Side-chain changes in a minibinder against segregation and condensation protein B

The target was segregation and condensation protein B from Desulforamulus reducens, with the sequence: MAVLFRDQTKSALEALLFVASEPLTVQALARIVEIDVADALELLLELAKEYQDRPGGLKIVQVSDTWQICTRPECAPYIERLYRKSGTGLSKAAIETLAIIAYRQPITRSEVEMIRGVKVDSPINTLLERNLIEEKGRREGPGRPVLYGTTLEFLKHFGLKDVSELPPLEEFLVEGETIDI

The starting design was a three-helix minibinder of 72 residues: MINLAKALFFVYKMISKASESKNMSDEEKEELRELAAGYLQVALDLSKSKDPGERKALESLFDYYASKLKKR

None of the binders was made or assayed; all structures and binding effects are predictions.

The site had a hydrophobic center with polar edges. Binder helix 1 lay against target Ile95, Ala99, Ile100, Tyr103, Phe154 and Phe158, and against the target's C-terminal tail from Pro167 onward. Helix 2 met target Leu90, Lys92, Ile95 and Phe158, while helix 3 followed the target helix bearing Ala76, Glu80 and Tyr83. Each variant was made from, and compared with, the best design so far, called the template. Mutations always refer to the binder.

For the Tyr12→Leu/Ser21→Lys variant, the predicted affinity declined steeply. Tyr12, in helix 1, had rested against target Ala99, Ile100, Tyr103 and Leu169 and hydrogen-bonded to target Arg104, whereas loop residue Ser21 had no lasting partner. Leucine lacks both the ring and the hydroxyl, making it the likelier cause, but no reliable bound structure emerged and the two effects could not be separated.

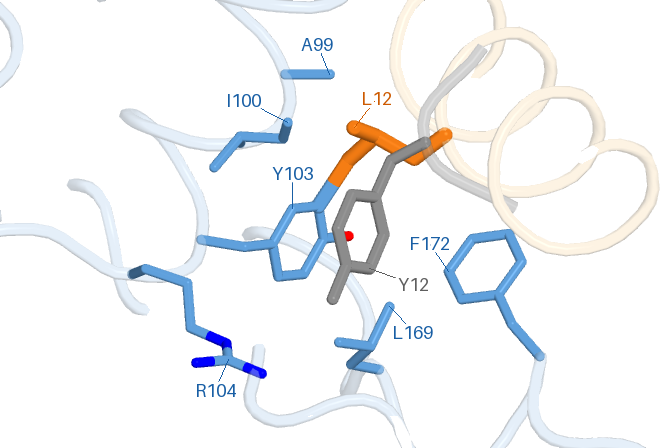
Tyr12→Leu beside target Ala99, Ile100, Tyr103 and Arg104, with the old side chain gray, the new one orange and target residues blue. These views use one predicted model apiece and draw its polar contacts as dashes; the text follows the consensus of the predictions, so the two can differ.

Variant Ile15→Phe/Ala37→Ser behaved in the model as a weaker binder. In helix 1, Ile15 had touched target Glu96 and Ile100, but phenylalanine retained only Glu96. In helix 2, alanine had fitted against target Lys92 and Ile95, which serine merely grazed. A hydroxyl may be poorly suited to the hydrocarbon parts of those side chains.

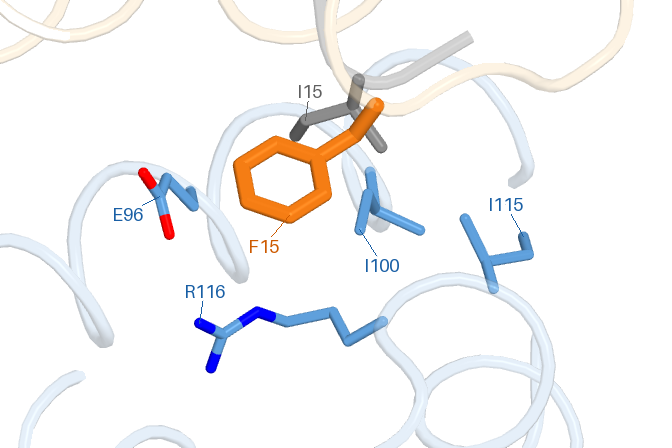
Ile15→Phe with target Glu96, Ile100, Ile115 and Arg116.

The prediction for Ile15→Phe/Met24→Leu pointed to little change in affinity. This time the ring kept both of isoleucine's partners and reached target Ile115 and Arg116, while loop residue Leu24 gained a contact with target Glu175. The apparent tolerance of phenylalanine cast suspicion on Ser37 in the preceding variant. The starting design remained the template.

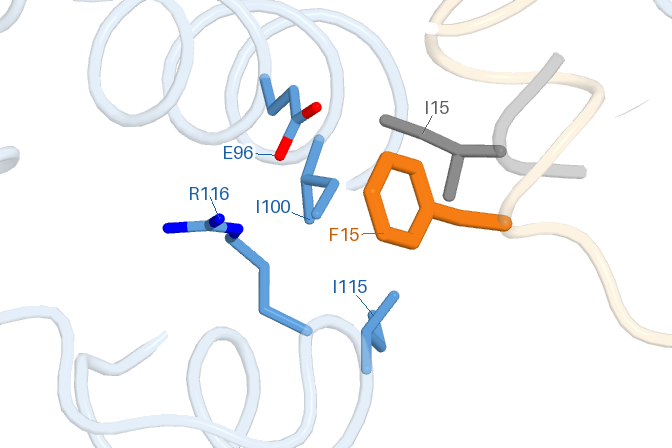
Ile15→Phe near target Glu96 and Ile100, with Ile115 and Arg116 also drawn.

Phe9→Ala/Ser21→Ala could be called a gain for predicted binding. In helix 1, Phe9 had contacted target Tyr103, Pro167 and Leu169; alanine kept the first two and met Phe172 in place of Leu169. Binder position 21 had no stable contact before or after. The smaller side chain may have let the target's tail settle more comfortably, although neither mutation was examined alone. Both entered the template.

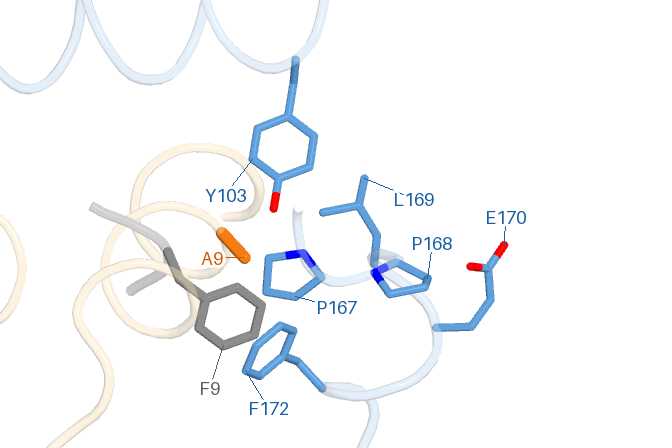
Phe9→Ala among target Tyr103, Pro167, Leu169 and Phe172.

Leu40→Tyr/Gln41→Asn, applied to this template, yielded a binder predicted to be looser. Both positions lie in helix 2. Tyrosine retained leucine's contacts with target Ile95 and Phe158. Asparagine, one methylene shorter than glutamine, kept a hydrogen bond to the backbone of target Leu90 but lost the bond to target Arg84 and the packing against Leu90 and Ile95. Insufficient reach was a plausible cause, though the bulkier tyrosine may have contributed.

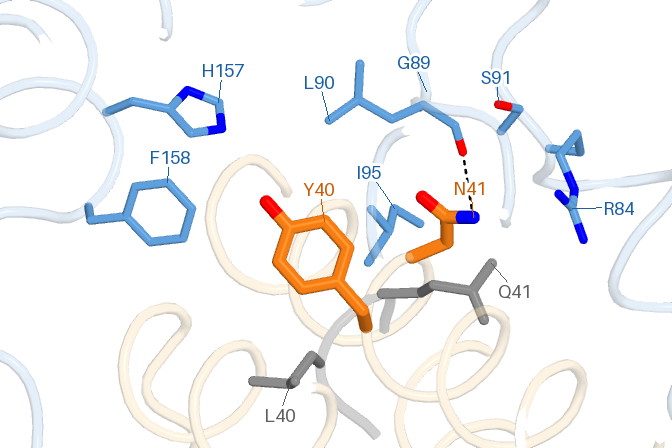
Leu40→Tyr/Gln41→Asn with target Arg84, Leu90, Ile95 and Phe158.

The Lys13→Met/Arg33→Val variant showed better predicted binding. In helix 1, Lys13 had lain against target Leu169 and Phe172 and bonded to the latter's backbone; methionine simply packed against Phe172. In helix 2, valine gave up Arg33's salt bridge to target Glu96 and found no new partner. These losses do not explain a gain, although an uncharged residue might suit that hydrophobic stretch of the tail. Both mutations were carried forward.

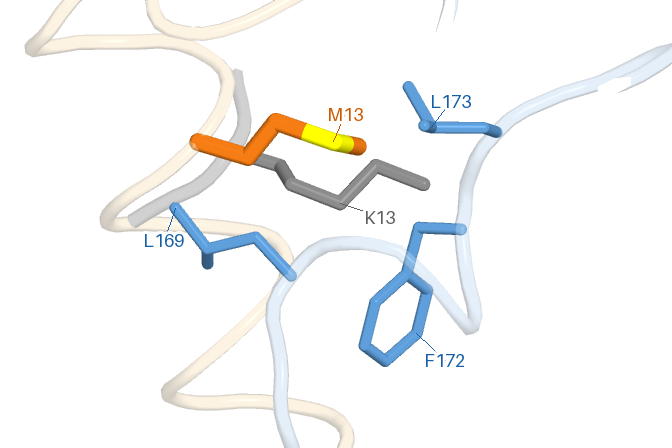
Lys13→Met beside target Leu169, Phe172 and Leu173.

For the Met13→Lys/Ser67→Lys variant, the computed affinity fell sharply. The binder shifted on the target, and position 13 exchanged target Phe172 for Ile179. In helix 3, where Ser67 had no regular partner, the new lysine sat close to target Lys59. Repulsion between these positive charges may have disturbed the fit.

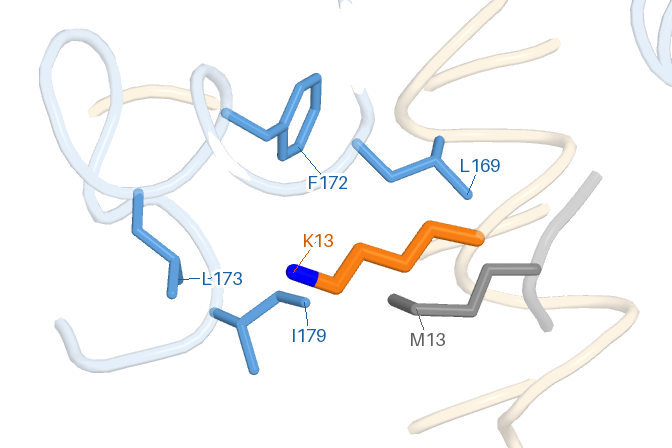
Met13→Lys with target Leu169, Phe172, Leu173 and Ile179.

Variant Lys17→Tyr was predicted to bind about as well as the template. The loop lysine had made no consistent contact, whereas tyrosine leaned on target Leu173. A ring suits a leucine surface, but such a peripheral contact apparently added little, and it was not retained.

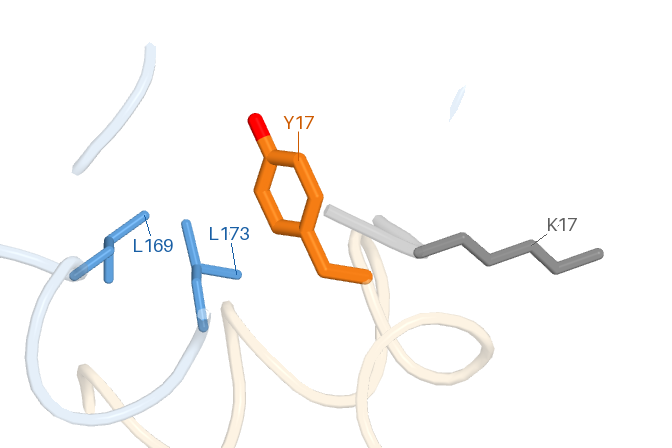
Lys17→Tyr near target Leu169 and Leu173.

For Ser19→Leu, the model indicated no appreciable effect on affinity. Serine had brushed target Leu173, and leucine only brushed target Ile115. Greater hydrophobicity generally helps when it is buried, which this loop position did not seem to allow. The template kept serine.

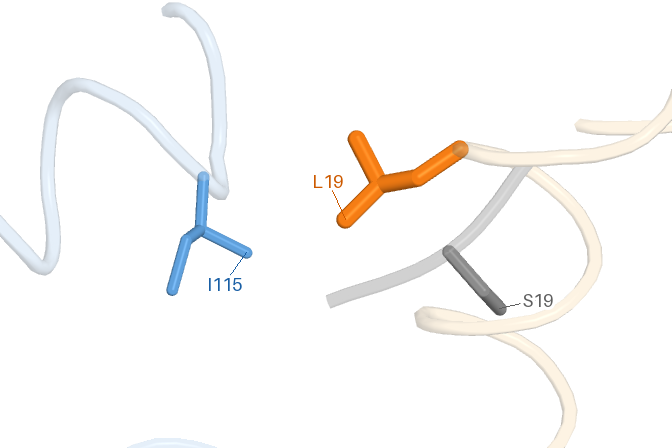
Ser19→Leu near target Ile115, with the old binder superimposed on the new pose.

Ile15→Phe on its own could be called neutral for predicted binding, and was not adopted. The ring again added target Ile115 and Arg116 to Glu96 and Ile100, but other contacts disappeared, including the bond from binder Gln41 to target Arg84. This result strengthened the inference that Ala37→Ser, alone or in combination, had caused the earlier decline.

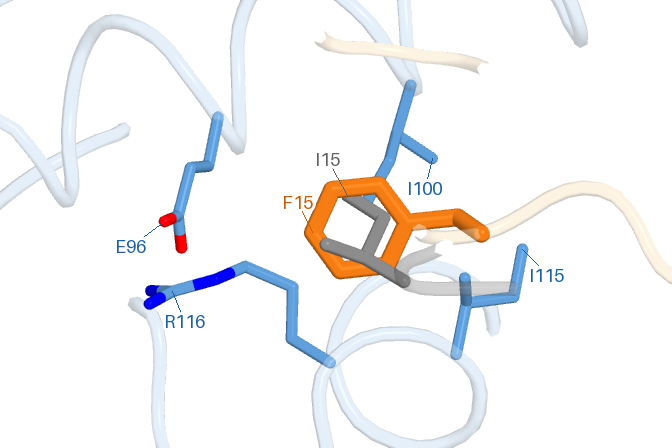
The single mutation Ile15→Phe among target Glu96, Ile100, Ile115 and Arg116.

Introducing Ala18→Phe/Glu20→Met yielded a binder modelled as equivalent to the template. Both loop residues had only skimmed the target's tail. Phe18 now rested on target Leu169, while Met20 met target Ile179 and formed a main-chain hydrogen bond with target Val174. The closer contacts brought no clear benefit, and neither mutation was kept.

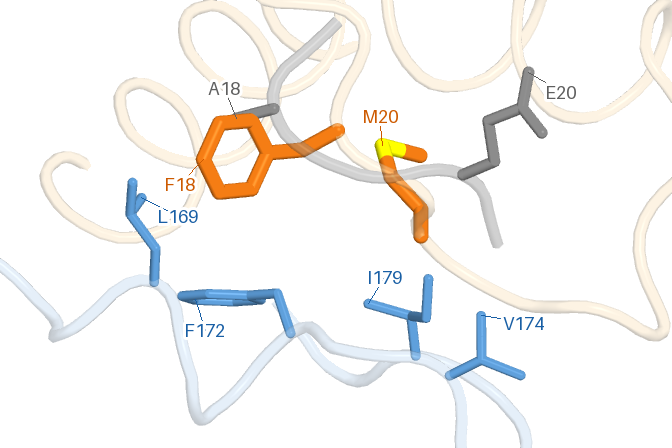
Ala18→Phe/Glu20→Met with target Leu169, Phe172, Val174 and Ile179, the old binder overlaid on the new pose.

The Ile2→Asn/Met13→Lys variant showed essentially unchanged binding in the prediction. Near the binder's N terminus, Asn2 bonded to the backbone of target Phe158, where isoleucine had made no firm contact. Lys13 kept target Phe172 as a neighbor and added backbone hydrogen bonds and a salt bridge to target Glu177. Lysine was thus tolerable here in this pairing, suggesting that Lys67 had been the larger problem earlier. The template stayed as it was.

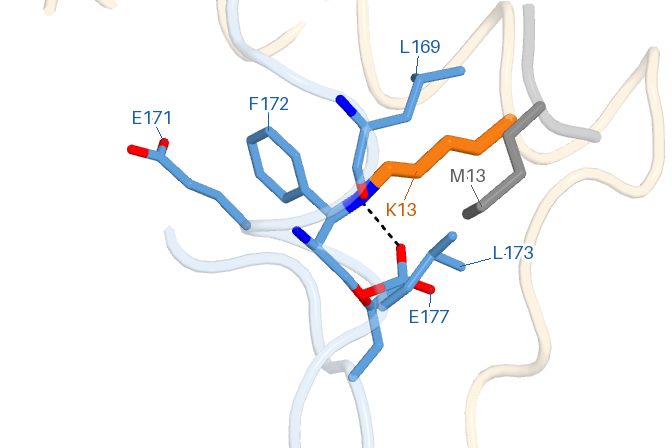
Met13→Lys beside target Leu169, Phe172 and Glu177.

For the Tyr12→Ala variant, the predicted affinity declined. Alanine still touched target Ala99, Tyr103 and Leu169, but no longer reached Ile100 or Arg104, and the hydrogen bond was gone. This single mutation isolated the value of the tyrosine, which probably lay in filling a hydrophobic space while presenting a hydroxyl to the arginine.

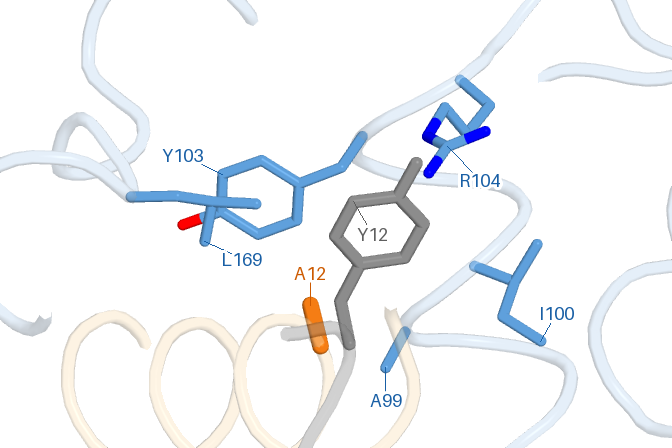
Tyr12→Ala among target Ala99, Ile100, Tyr103, Arg104 and Leu169.

Variant Glu34→Asp/Gln41→Asn behaved in the model as a severely compromised binder. Each mutation shortened a helix 2 side chain. Asp34 preserved the salt bridge to target Lys92, but Asn41 again lost the bond to target Arg84 while keeping that to the Leu90 backbone. Nearby, binder Leu44 parted from target Leu90 and Phe158. Asparagine had now appeared in two weakened variants and was the likelier cause.

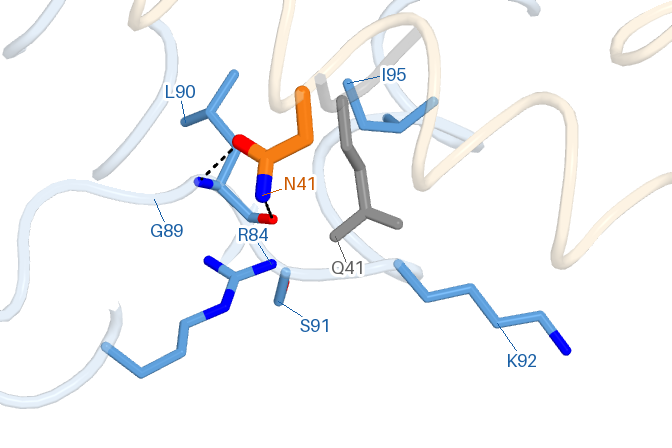
Gln41→Asn with target Arg84, Gly89, Leu90 and Ile95.

The prediction for Gln41→Glu signalled a large loss of affinity. Glutamate formed a salt bridge with target Arg84, but lost the hydrogen bond to the target Leu90 backbone and brought its negative charge near target Glu80. Although similar in shape, an amide can donate hydrogen bonds and a carboxylate cannot. The salt bridge apparently failed to repay the lost bond and the repulsion.

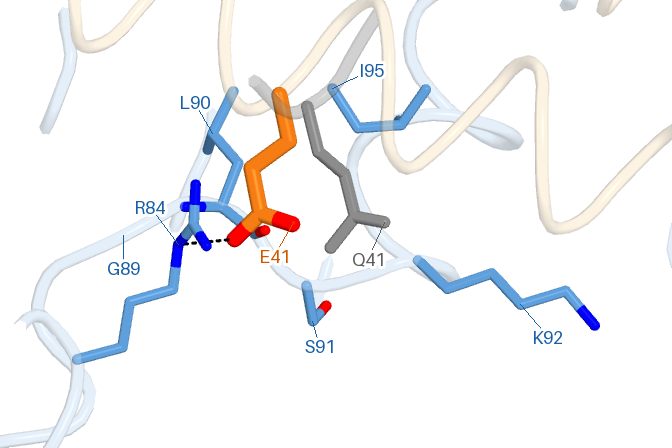
Gln41→Glu beside target Arg84, Leu90, Ser91 and Ile95.

Lys6→Leu/Glu20→Met amounted to a major setback for predicted binding. In helix 1, Lys6 had only lightly touched the target's tail; leucine settled against target Pro167, and Met20 against target Asp180 and Ile181. Because Met20 had been tolerated in another pairing, suspicion fell on Leu6. The local contacts did not explain the loss, though elsewhere binder Leu40 separated from target Phe158.

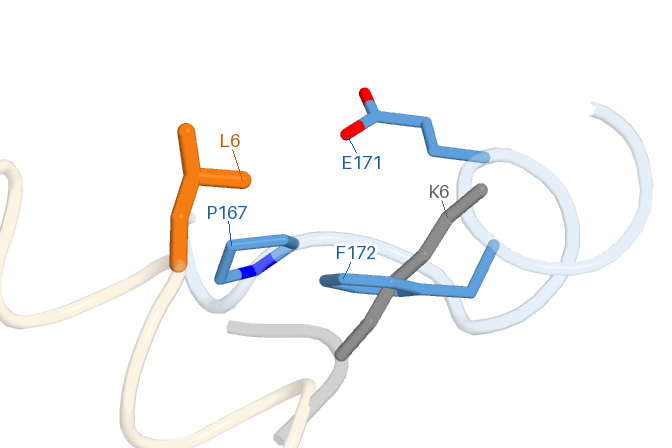
Lys6→Leu near target Pro167, Glu171 and Phe172, with the old binder superimposed on the new pose.

Gln41→Trp/Tyr64→Val, applied to the template, yielded a binder expected to hold less tightly. Tryptophan lay against target Glu80, Gly89 and Leu90 but reproduced neither of glutamine's hydrogen bonds, and binder Asp45 lost its bond to target Tyr83. In helix 3, position 64 traded target Ala76 for Pro73. Bulk seemed a poor substitute for the polar network, although valine may have shared responsibility.

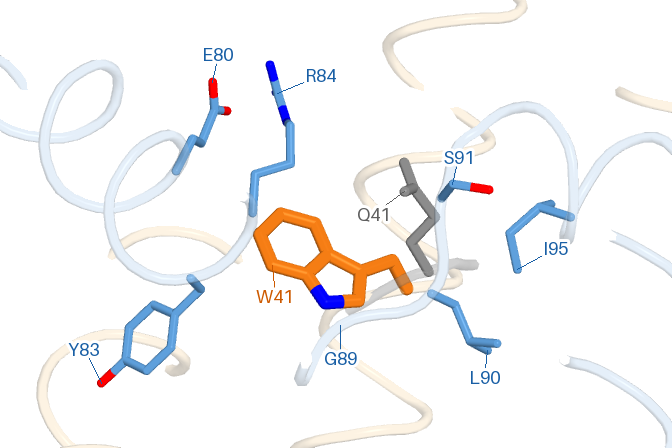
Gln41→Trp among target Glu80, Tyr83, Arg84, Gly89 and Leu90.

The Leu8→His/Ala9→Met variant showed far poorer predicted binding. In helix 1, Leu8 had nestled among target Ala99, Phe154 and Phe158, and Ala9 against target Tyr103, Pro167 and Phe172. Histidine would bring polarity into a hydrophobic pocket, and methionine would restore bulk beside the tail. Either could be disruptive, but the variant could not be placed on the target with any certainty.

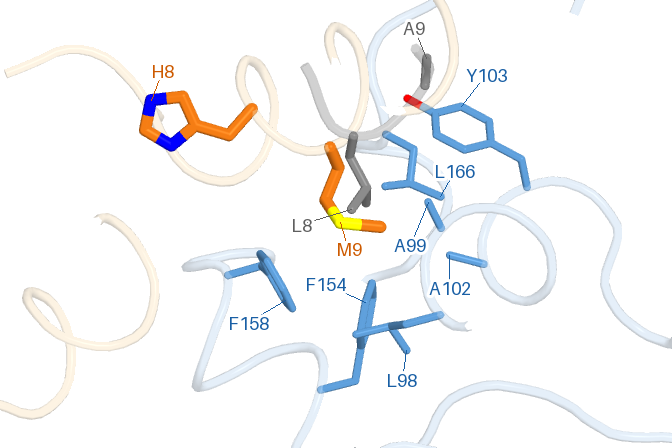
Leu8→His/Ala9→Met with target Ala99, Tyr103, Phe154 and Phe158, the old binder overlaid on the new pose.

For the Glu20→Trp variant, the predicted affinity improved. The loop glutamate had made only glancing contact with target Thr178, Ile179 and Asp180, whereas tryptophan packed against target Phe172. Binder Met13 also gained target Leu169, and binder Lys6 bonded to the backbone of target Asp180. Aromatic packing, perhaps helped by removing a negative charge near the acidic tail, was a reasonable explanation. The mutation was retained.

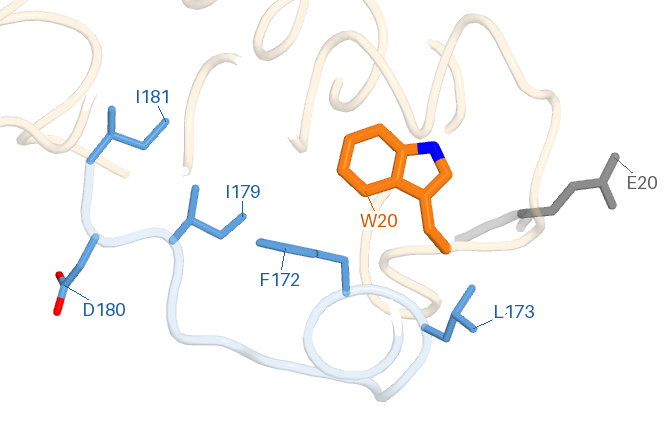
Glu20→Trp with target Phe172, Leu173, Ile179 and Asp180.

The best design overall carried Phe9→Ala/Lys13→Met/Glu20→Trp/Ser21→Ala/Arg33→Val. It was predicted to bind far better than the starting design, and its interface was modelled with confidence. Its sequence was: MINLAKALAFVYMMISKASWAKNMSDEEKEELVELAAGYLQVALDLSKSKDPGERKALESLFDYYASKLKKR

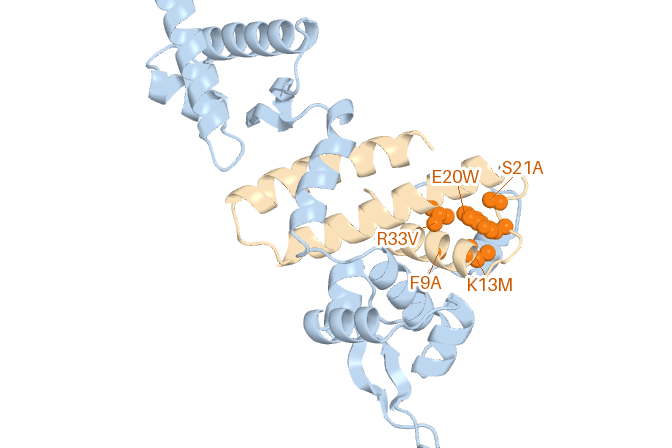
The final complex, with the target pale blue, the binder pale orange and side chains that differ from the start shown as orange spheres.

The predictions favored a binder anchored by the hydrophobic face of helix 1, with Leu8 against target Ala99, Phe154 and Phe158, and Tyr12 supplying both a ring and a hydrogen bond to target Arg104. On helix 2 they favored glutamine at position 41, a neutral amide long enough to link target Arg84 with the Leu90 backbone. Binder Leu40 and Leu44 covered target Phe158, and helix 3 contributed Leu61 and Tyr65 near target Glu80, although none of these four was varied alone.

Toward the target's tail, the predictions favored tryptophan at binder position 20, joined around target Phe172 by a small Ala9 and an uncharged Met13. Only the tryptophan's benefit was isolated, and lysine was sometimes tolerated at 13. Larger hydrophobic residues at binder positions 15, 17, 18 and 19 offered no evident advantage. The changes to avoid were removing the ring at 12 and placing a shorter, acidic or bulky residue at 41. On the weaker evidence of paired mutations, the predictions also disfavored polar residues at 8 and 37, bulk at 9, leucine at 6, and a positive charge at 67 beside target Lys59.